Side-chain swaps in a nanobody against IbaG

The target was the acid stress protein IbaG from Chlamydiota, possibly a single domain of it. The site spanned a helical surface, the neighbouring strands and a connecting loop.

Target sequence: MSIILEIKKTLKCALPDSEIYILDPRNDQTHLEAIVISPLFINLSLVKQHRIVMQPLNEHFKEGLHALALKTYTPDEWKKRQKDGD

Starting nanobody: QVQLQESGGGTVQPGGSLKLSCSAAPESGSSIRLMGWFRQAPGQEREFVAGIDWIDGSAYYADSVKGRFTISRDNAMNAVYLQMNSVKAEDTAVYYCAALFLSLDDGEYVWKWYWGQGTQVTVSS

Computed backbone of the complex, before any changes:
């Protein structure tokens, strides 16, 4: 299983109501980008949102993940980025 | 910028012991997520050895070192220590201190490993 699929599985198990997008812009499977959208982030600081995502990923960082650019959103924040209601 | 300083490498006989030390000198505001040790033997890829989750203090070990190596930390010094006991020839490698830090790269929050220069451990009879 690719590291991308493993990370998606890990995050989906930890955050079942989330939307998860993983990108590999360097095509190297070691420097990834993630966007995680979850209702659990509502009223949480960015630091707390990142902690929730990063806690389950410790194993992946031990096994070859070198860098993760991380963006976290509530569902409402994500929806507003889509310019809804034009 | 994060700077890691490691020490304690050297030559040790099989069955012997050695202790590695590493400290981090991060810029103000840097956040450690994990800190520990990787190693690389000639012709092999760098592999995880041991680490500490900086949030809850939990220790992690590669299966190959469980029961023989112990990792500990000093939060005030931003330091980790690797006590290597019952060492084997297979433990011969360059040991790299590693720390997983949050950085702000071009306006994006990025979690990434930073590495020390490495210290040689040689197990020889």
């Amino acid at each position: 299983m690719s590291i991308i699929l493993e990370i998606k599985k890990t995050l989906k198990c930890a955050l079942p109501d989330s939307e998860i997008y993983i990108l590999d812009p360097r095509n190297d499977q070691t420097h990834l980008e993630a966007i995680v959208i979850s209702p659990l982030f509502i009223n949480l600081s960015l630091v707390k949102q990142h902690r929730i995502v990063m806690q389950p990923l410790n194993e992946h960082f031990k096994e070859g993940l070198h860098a993760l650019a991380l963006k976290t959103y509530t569902p409402d924040e994500w929806k507003k980025r889509q310019k809804d209601g034009d | 910028q994060v700077q890691l300083q490691e020490s304690g490498g050297g030559t040790v006989q099989p069955g012997g012991s050695l202790k590695l030390s590493c400290s981090a000198a991060p810029e103000s505001g840097s956040s450690i997520r994990l800190m520990g040790w990787f190693r690389q033997a000639p012709g092999q890829e760098r592999e995880f050895v041991a680490g500490i989750d900086w949030i809850d203090g939990s220790a992690y070990y590669a299966d190959s070192v469980k029961g023989r190596f112990t990792i500990s930390r000093d939060n005030a010094m931003n330091a980790v220590y690797l006590q290597m006991n019952s060492v084997k020839a297979e433990d011969t490698a360059v040991y790299y201190c590693a720390a997983l830090f949050l950085s702000l790269d071009d306006g994006e929050y990025v979690w990434k490993w930073y590495w020390g220069q490495g210290t040689q451990v040689t197990v020889s009879s």

Numbering is sequential along each chain and follows no antibody scheme. Every structure and binding verdict here was computed, not measured. At each step, a script made swaps in the parent sequence, the best design up to then.

Initially, the nanobody's CDR3 lay along a target strand, with Tyr109, Trp111 and Trp113 making backbone hydrogen bonds to IbaG's Leu70, Leu68 and His66, respectively. CDR1 and CDR2 faced the helical surface.

The first step paired R33N in CDR1 with W111L in CDR3. Arg33 had rested against target Met54 and Gln55 and hydrogen-bonded to Asn58, while Trp111 touched Met54 and Leu70 and hydrogen-bonded to His50. The prediction flagged a possible large affinity loss. No reliable pose emerged, perhaps because both shorter side chains left the helix poorly covered.

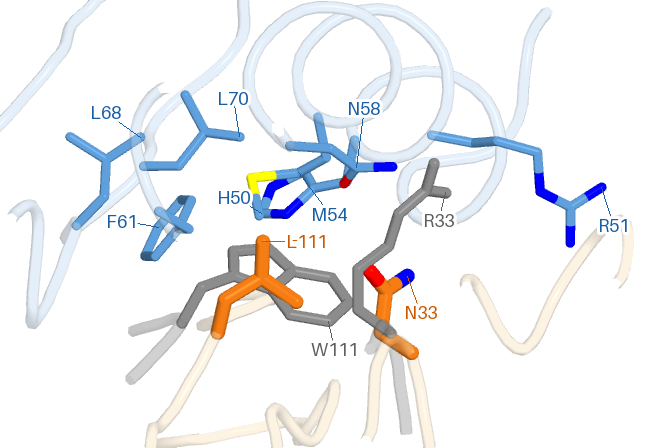
W111L and R33N are overlaid on the parent's pose near target His50, Met54 and Asn58, with old side chains gray, new ones orange and target residues blue. Each close-up shows one of several predicted models, with close polar atoms joined by dashes; only those that persist from model to model count as bonds in the text.

Next came I55L in CDR2 and V110A in CDR3. Ile55 had grazed target Arg51, and Val110 lay against Ala69. This variant was predicted to bind far less favorably than the parent sequence. Its placement was uncertain, though alanine would offer less nonpolar surface and favors strands less than valine.

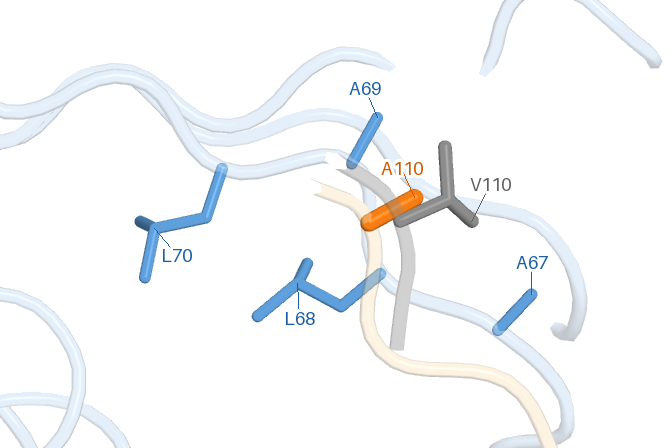
V110A is shown beside target Ala67 through Leu70.

R33Q, L100G and K112R altered Arg33 and two CDR3 residues: Leu100, which touched target Met54 and Phe61, and Lys112, which touched Ala67. Predicted affinity fell steeply, and the complex was poorly defined. Glycine may have removed a hydrophobic contact and loosened the loop.

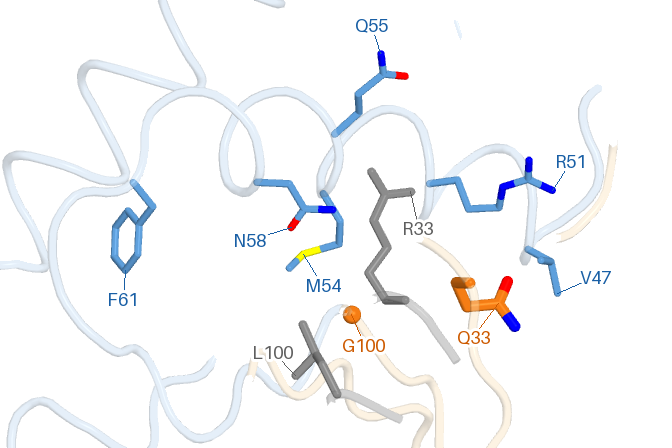
R33Q and L100G appear near target Met54, Asn58 and Phe61.

R33T with K112R revisited the contacts to the target helix and Ala67. Modelling pointed to a large loss and gave no dependable pose. Threonine probably lacked the reach of Arg33, but the two swaps could not be separated.

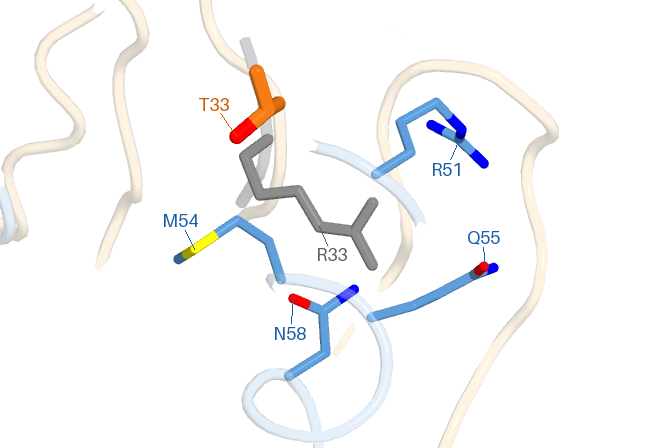
R33T is drawn with target Met54, Gln55 and Asn58.

L100Y, E108F and V110Y all lay in CDR3. Leu100 and Val110 had made nonpolar contacts, whereas Glu108 sat near the like charge of target Glu33. Modelled binding was much less favorable, with no settled orientation. Three aromatic rings may have crowded the interface, outweighing any relief from repulsion.

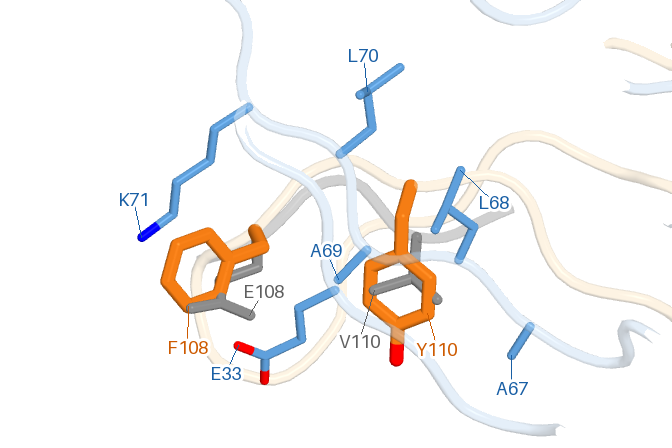
V110Y and E108F are overlaid on the parent's pose near target Glu33, Ala69 and Lys71.

Y60E, E108Y and V110T replaced CDR2's Tyr60, a hydrogen-bond partner of target Asn58, along with the residues facing target Glu33 and Ala69. Expected affinity dropped sharply. Without a trustworthy pose, the cause remained unclear.

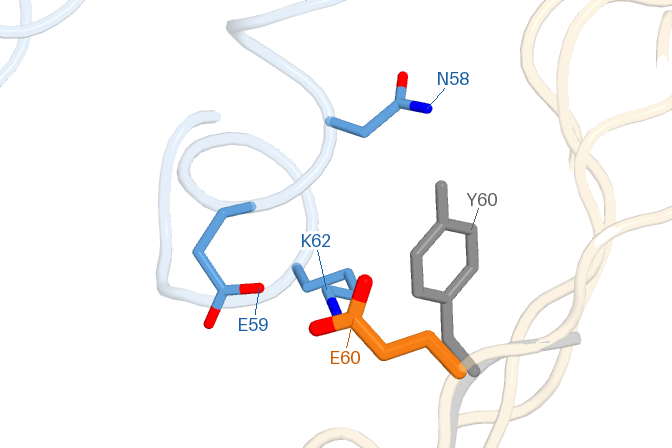
Y60E is overlaid on the parent's pose beside target Asn58, Glu59 and Lys62.

The following step combined D53G, Y60F and Y109D. CDR2's Asp53 and Tyr60 had both hydrogen-bonded to target Asn58, and Tyr109 leaned on Leu46 and His50. The calculation signalled a possible heavy loss and could not place the nanobody securely. Two hydrogen-bonding groups were gone, and aspartate presumably made a poor neighbour for leucine.

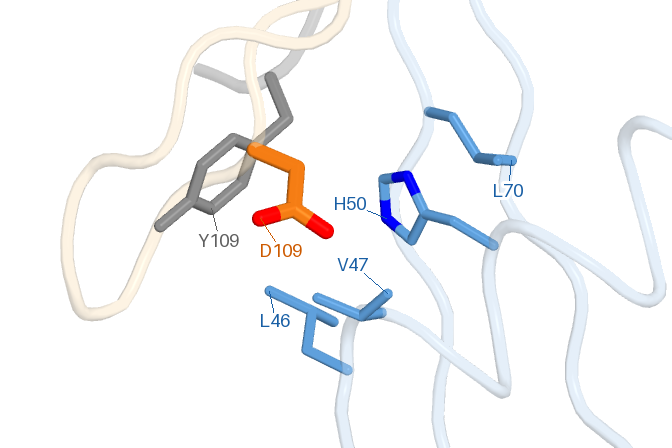
Y109D is overlaid on the parent's pose near target Leu46, His50 and Leu70.

R33N, Y60Q and V110N put amides at two positions bonded to target Asn58 and one touching Ala69. Computed binding was far weaker and the geometry unresolved. Although amides can hydrogen-bond, they probably could not reproduce the original packing. The starting design remained the parent sequence.

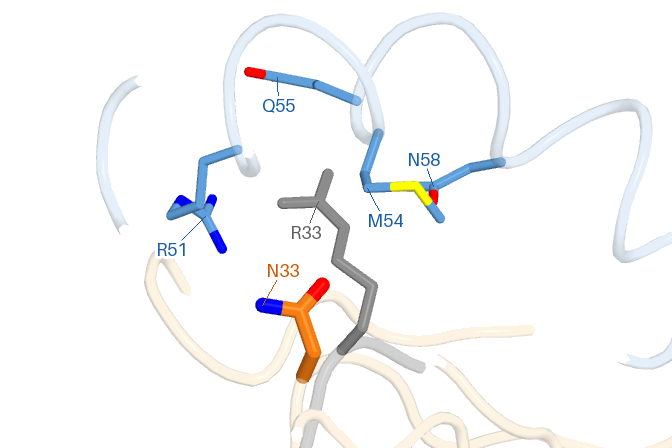
R33N is shown with target Arg51, Met54 and Asn58.

Then came R33Y, S58V and W111Y. Arg33 and Trp111 had both contacted target Met54, while CDR2's Ser58 had no lasting contact. Predicted affinity rose, and the variant became the parent sequence. Tyr33 stayed against Met54, Val58 remained unengaged, and Tyr111 preserved tryptophan's contacts, including the His50 hydrogen bond, suggesting that either polar aromatic suited that spot. Nanobody Asp53 traded target Asn58 for a salt bridge to Arg51, and framework Arg46 gained one to target Glu63, although packing against target Lys62 and Ala67 was lost. The bridges may have helped, but no single swap could be credited.

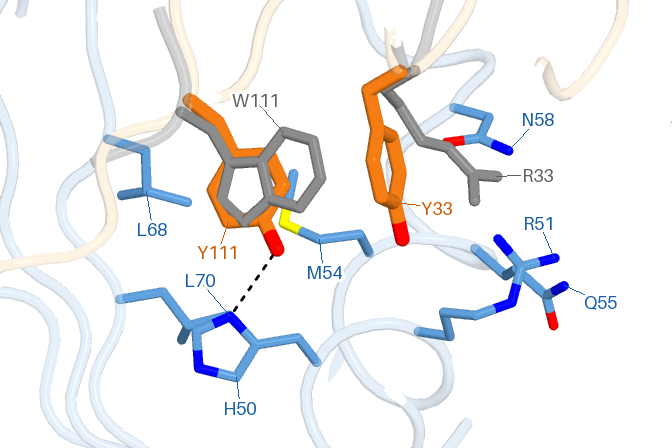
W111Y and R33Y appear with target His50, Met54 and Leu70.

L34I and I55D followed. In the new parent, CDR1's Leu34 touched target Asn58 and Phe61, and Ile55 lay against Arg51. The pair was flagged for a large predicted loss. Asp55 formed a salt bridge to Arg51, but Ile34 retained only Asn58. Losing Phe61 may have been costly, as may placing a second carboxylate near the nanobody's Asp53.

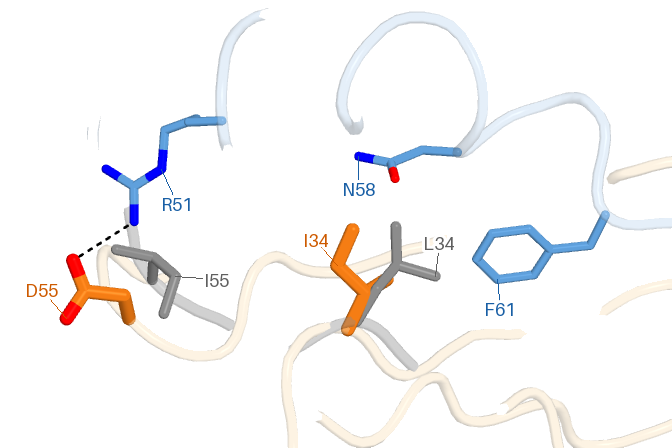
L34I and I55D are drawn with target Arg51, Asn58 and Phe61.

A98F and Y111T changed CDR3's Ala98, which touched target Phe61, and the tyrosine against His50, Met54 and Leu70. The modelled variant bound much less favorably and had no convincing pose. Phenylalanine may have been too bulky, or threonine too short to span that patch.

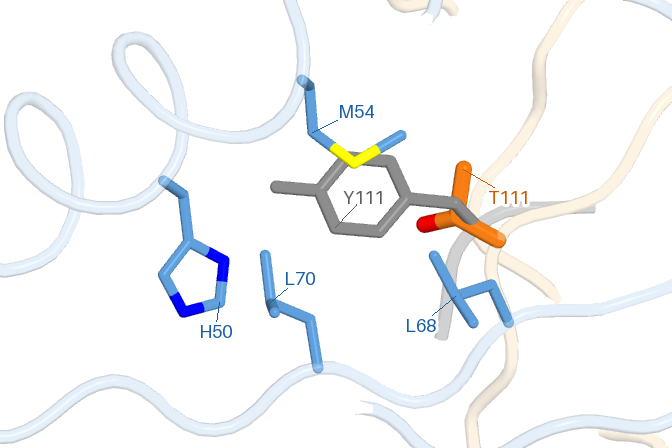
Y111T is overlaid on the parent's pose near target His50, Met54 and Leu70.

Y33E, V110I and Y111E replaced both tyrosines on target Met54 and the valine on Ala69. Computed affinity fell a long way, and the arrangement was uncertain. Burying carboxylates against methionine would probably cost hydration with little in return.

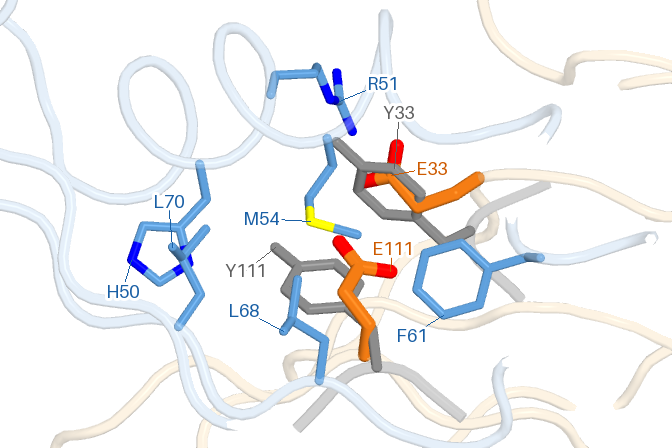
Y111E and Y33E are shown around target His50, Met54 and Phe61.

Y33I and Y109L exchanged rings for aliphatic chains, one facing target Met54 and the other Leu46 and His50. The prediction indicated a possible major loss. Leu109 kept the tyrosine's contacts, but Ile33 no longer held the target, and the nanobody's Arg46 lost its bridge to Glu63. This hinted that reach at position 33 mattered, without clearing Leu109.

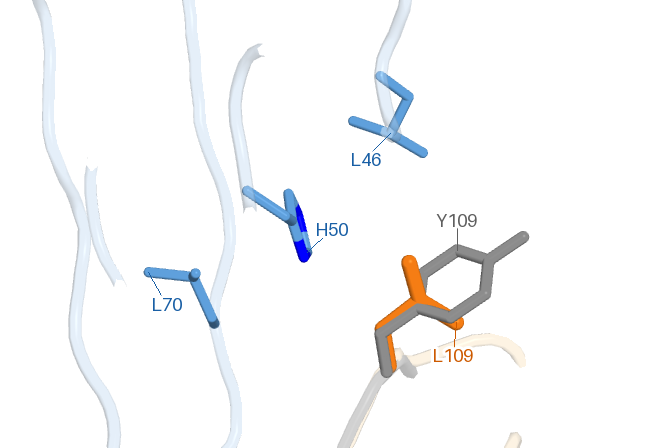
Y109L appears beside target Leu46, His50 and Leu70.

D53Q and I55D both concerned target Arg51, with which Asp53 had formed a salt bridge and Ile55 a packing contact. The variant was predicted to bind more favorably, and it became the parent sequence. Asp55 now supplied the bridge and Gln53 the packing. Nanobody Tyr60, Lys112 and Trp113 gained contacts to target Gln55, Ala67 and Asn58, respectively, while Leu34 eased away from Asn58. Since I55D had fared badly alongside L34I, either one acid here was preferable to two, or Ile34 had probably caused that loss.

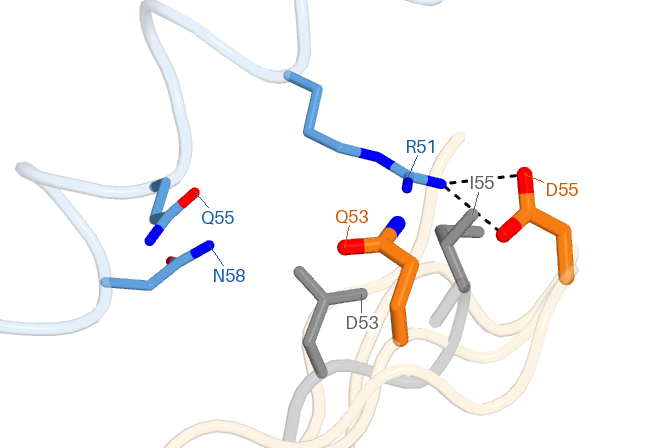
D53Q and I55D are drawn with target Arg51, Gln55 and Asn58.

V110W, Y111M and W113F ran along CDR3. Val110 had touched target Ala69, Tyr111 bonded to His50, and Trp113 now nestled among Met54, Leu65, Ala67 and Leu68 while bonding to Asn58. Predicted affinity dropped greatly, with no reliable structure. Losing two side-chain hydrogen bonds and adding bulk over Ala69 could both have contributed.

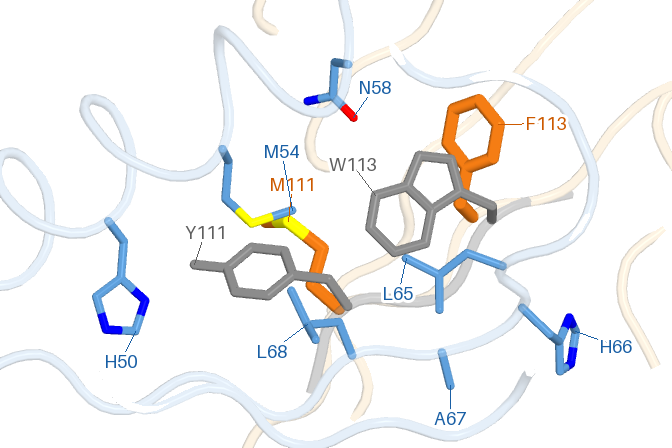
W113F and Y111M are overlaid on the parent's pose near target His50, Met54 and Asn58.

Y111R, K112N and Y114F altered that same tyrosine, the lysine on target Ala67, and Tyr114, which brushed His66. Modelling flagged a severe loss and left the pose undetermined. Arginine's charge may have suited the largely nonpolar patch around position 111 poorly.

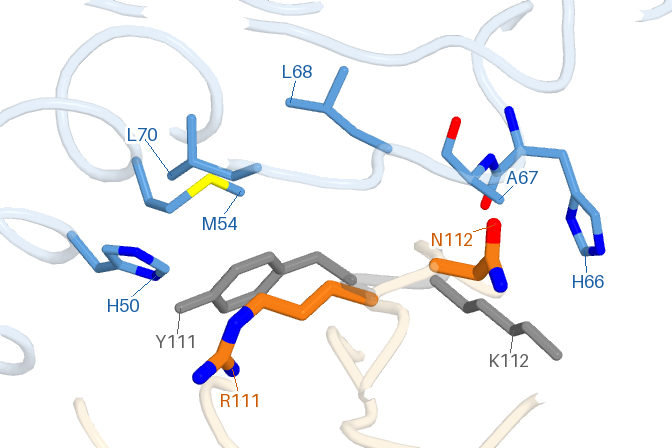
Y111R and K112N are overlaid on the parent's pose near target His50, Ala67 and Leu70.

L34M, Q53I and F101I changed Leu34, which skimmed target Asn58, Gln53, which rested on Arg51, and CDR3's Phe101, which had no persistent contact. Expected affinity rose, and the swaps were kept. Met34 and Ile53 only grazed Asn58, and Ile101 stayed unengaged, but the pose shifted. Tyr33 gained packing and a hydrogen bond with Asn58, and framework Phe48 moved from target Glu59 to Lys62. Framework Glu45 and Arg46 lost their salt bridges. The new residues' own contacts did not explain the gain, which may have come from this reseating.

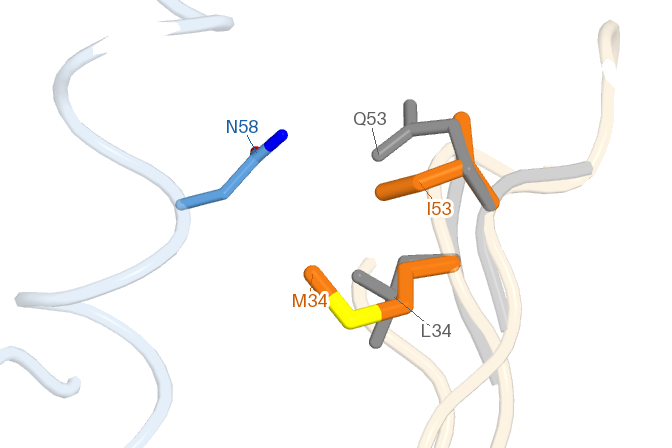
Q53I and L34M are shown near target Asn58, with the previous nanobody overlaid on the new pose.

That variant was the best overall, predicted to bind far better than the start. It carried R33Y, L34M, D53I, I55D, S58V, F101I and W111Y.

Final nanobody: QVQLQESGGGTVQPGGSLKLSCSAAPESGSSIYMMGWFRQAPGQEREFVAGIIWDDGVAYYADSVKGRFTISRDNAMNAVYLQMNSVKAEDTAVYYCAALILSLDDGEYVYKWYWGQGTQVTVSS

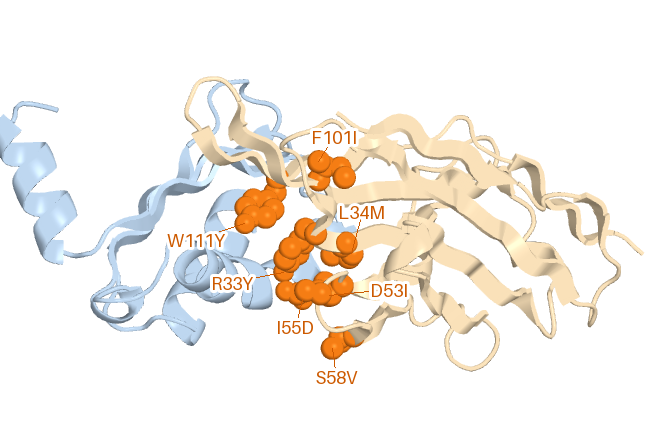
The final complex shows IbaG in pale blue and the nanobody in pale orange, with side chains that differ from the start as orange spheres.

Overall, the predictions favored a CDR3 paired backbone to backbone with IbaG's His66, Leu68 and Leu70, presenting aromatics at 109, 111 and 113. Position 111 did best with tyrosine or tryptophan, able to cover target Met54 and hydrogen-bond to His50. Every improved design retained Val110 over target Ala69, along with hydrophobic Leu100. Against the helix, the favored combination was tyrosine at 33, reaching target Met54 and Asn58, and a single CDR2 acid for Arg51. The predictions disfavored variants with smaller non-aromatic residues at 33, rings removed from 109 or 111, or charges facing nonpolar patches. Because swaps always came in groups, each positional preference remained an inference.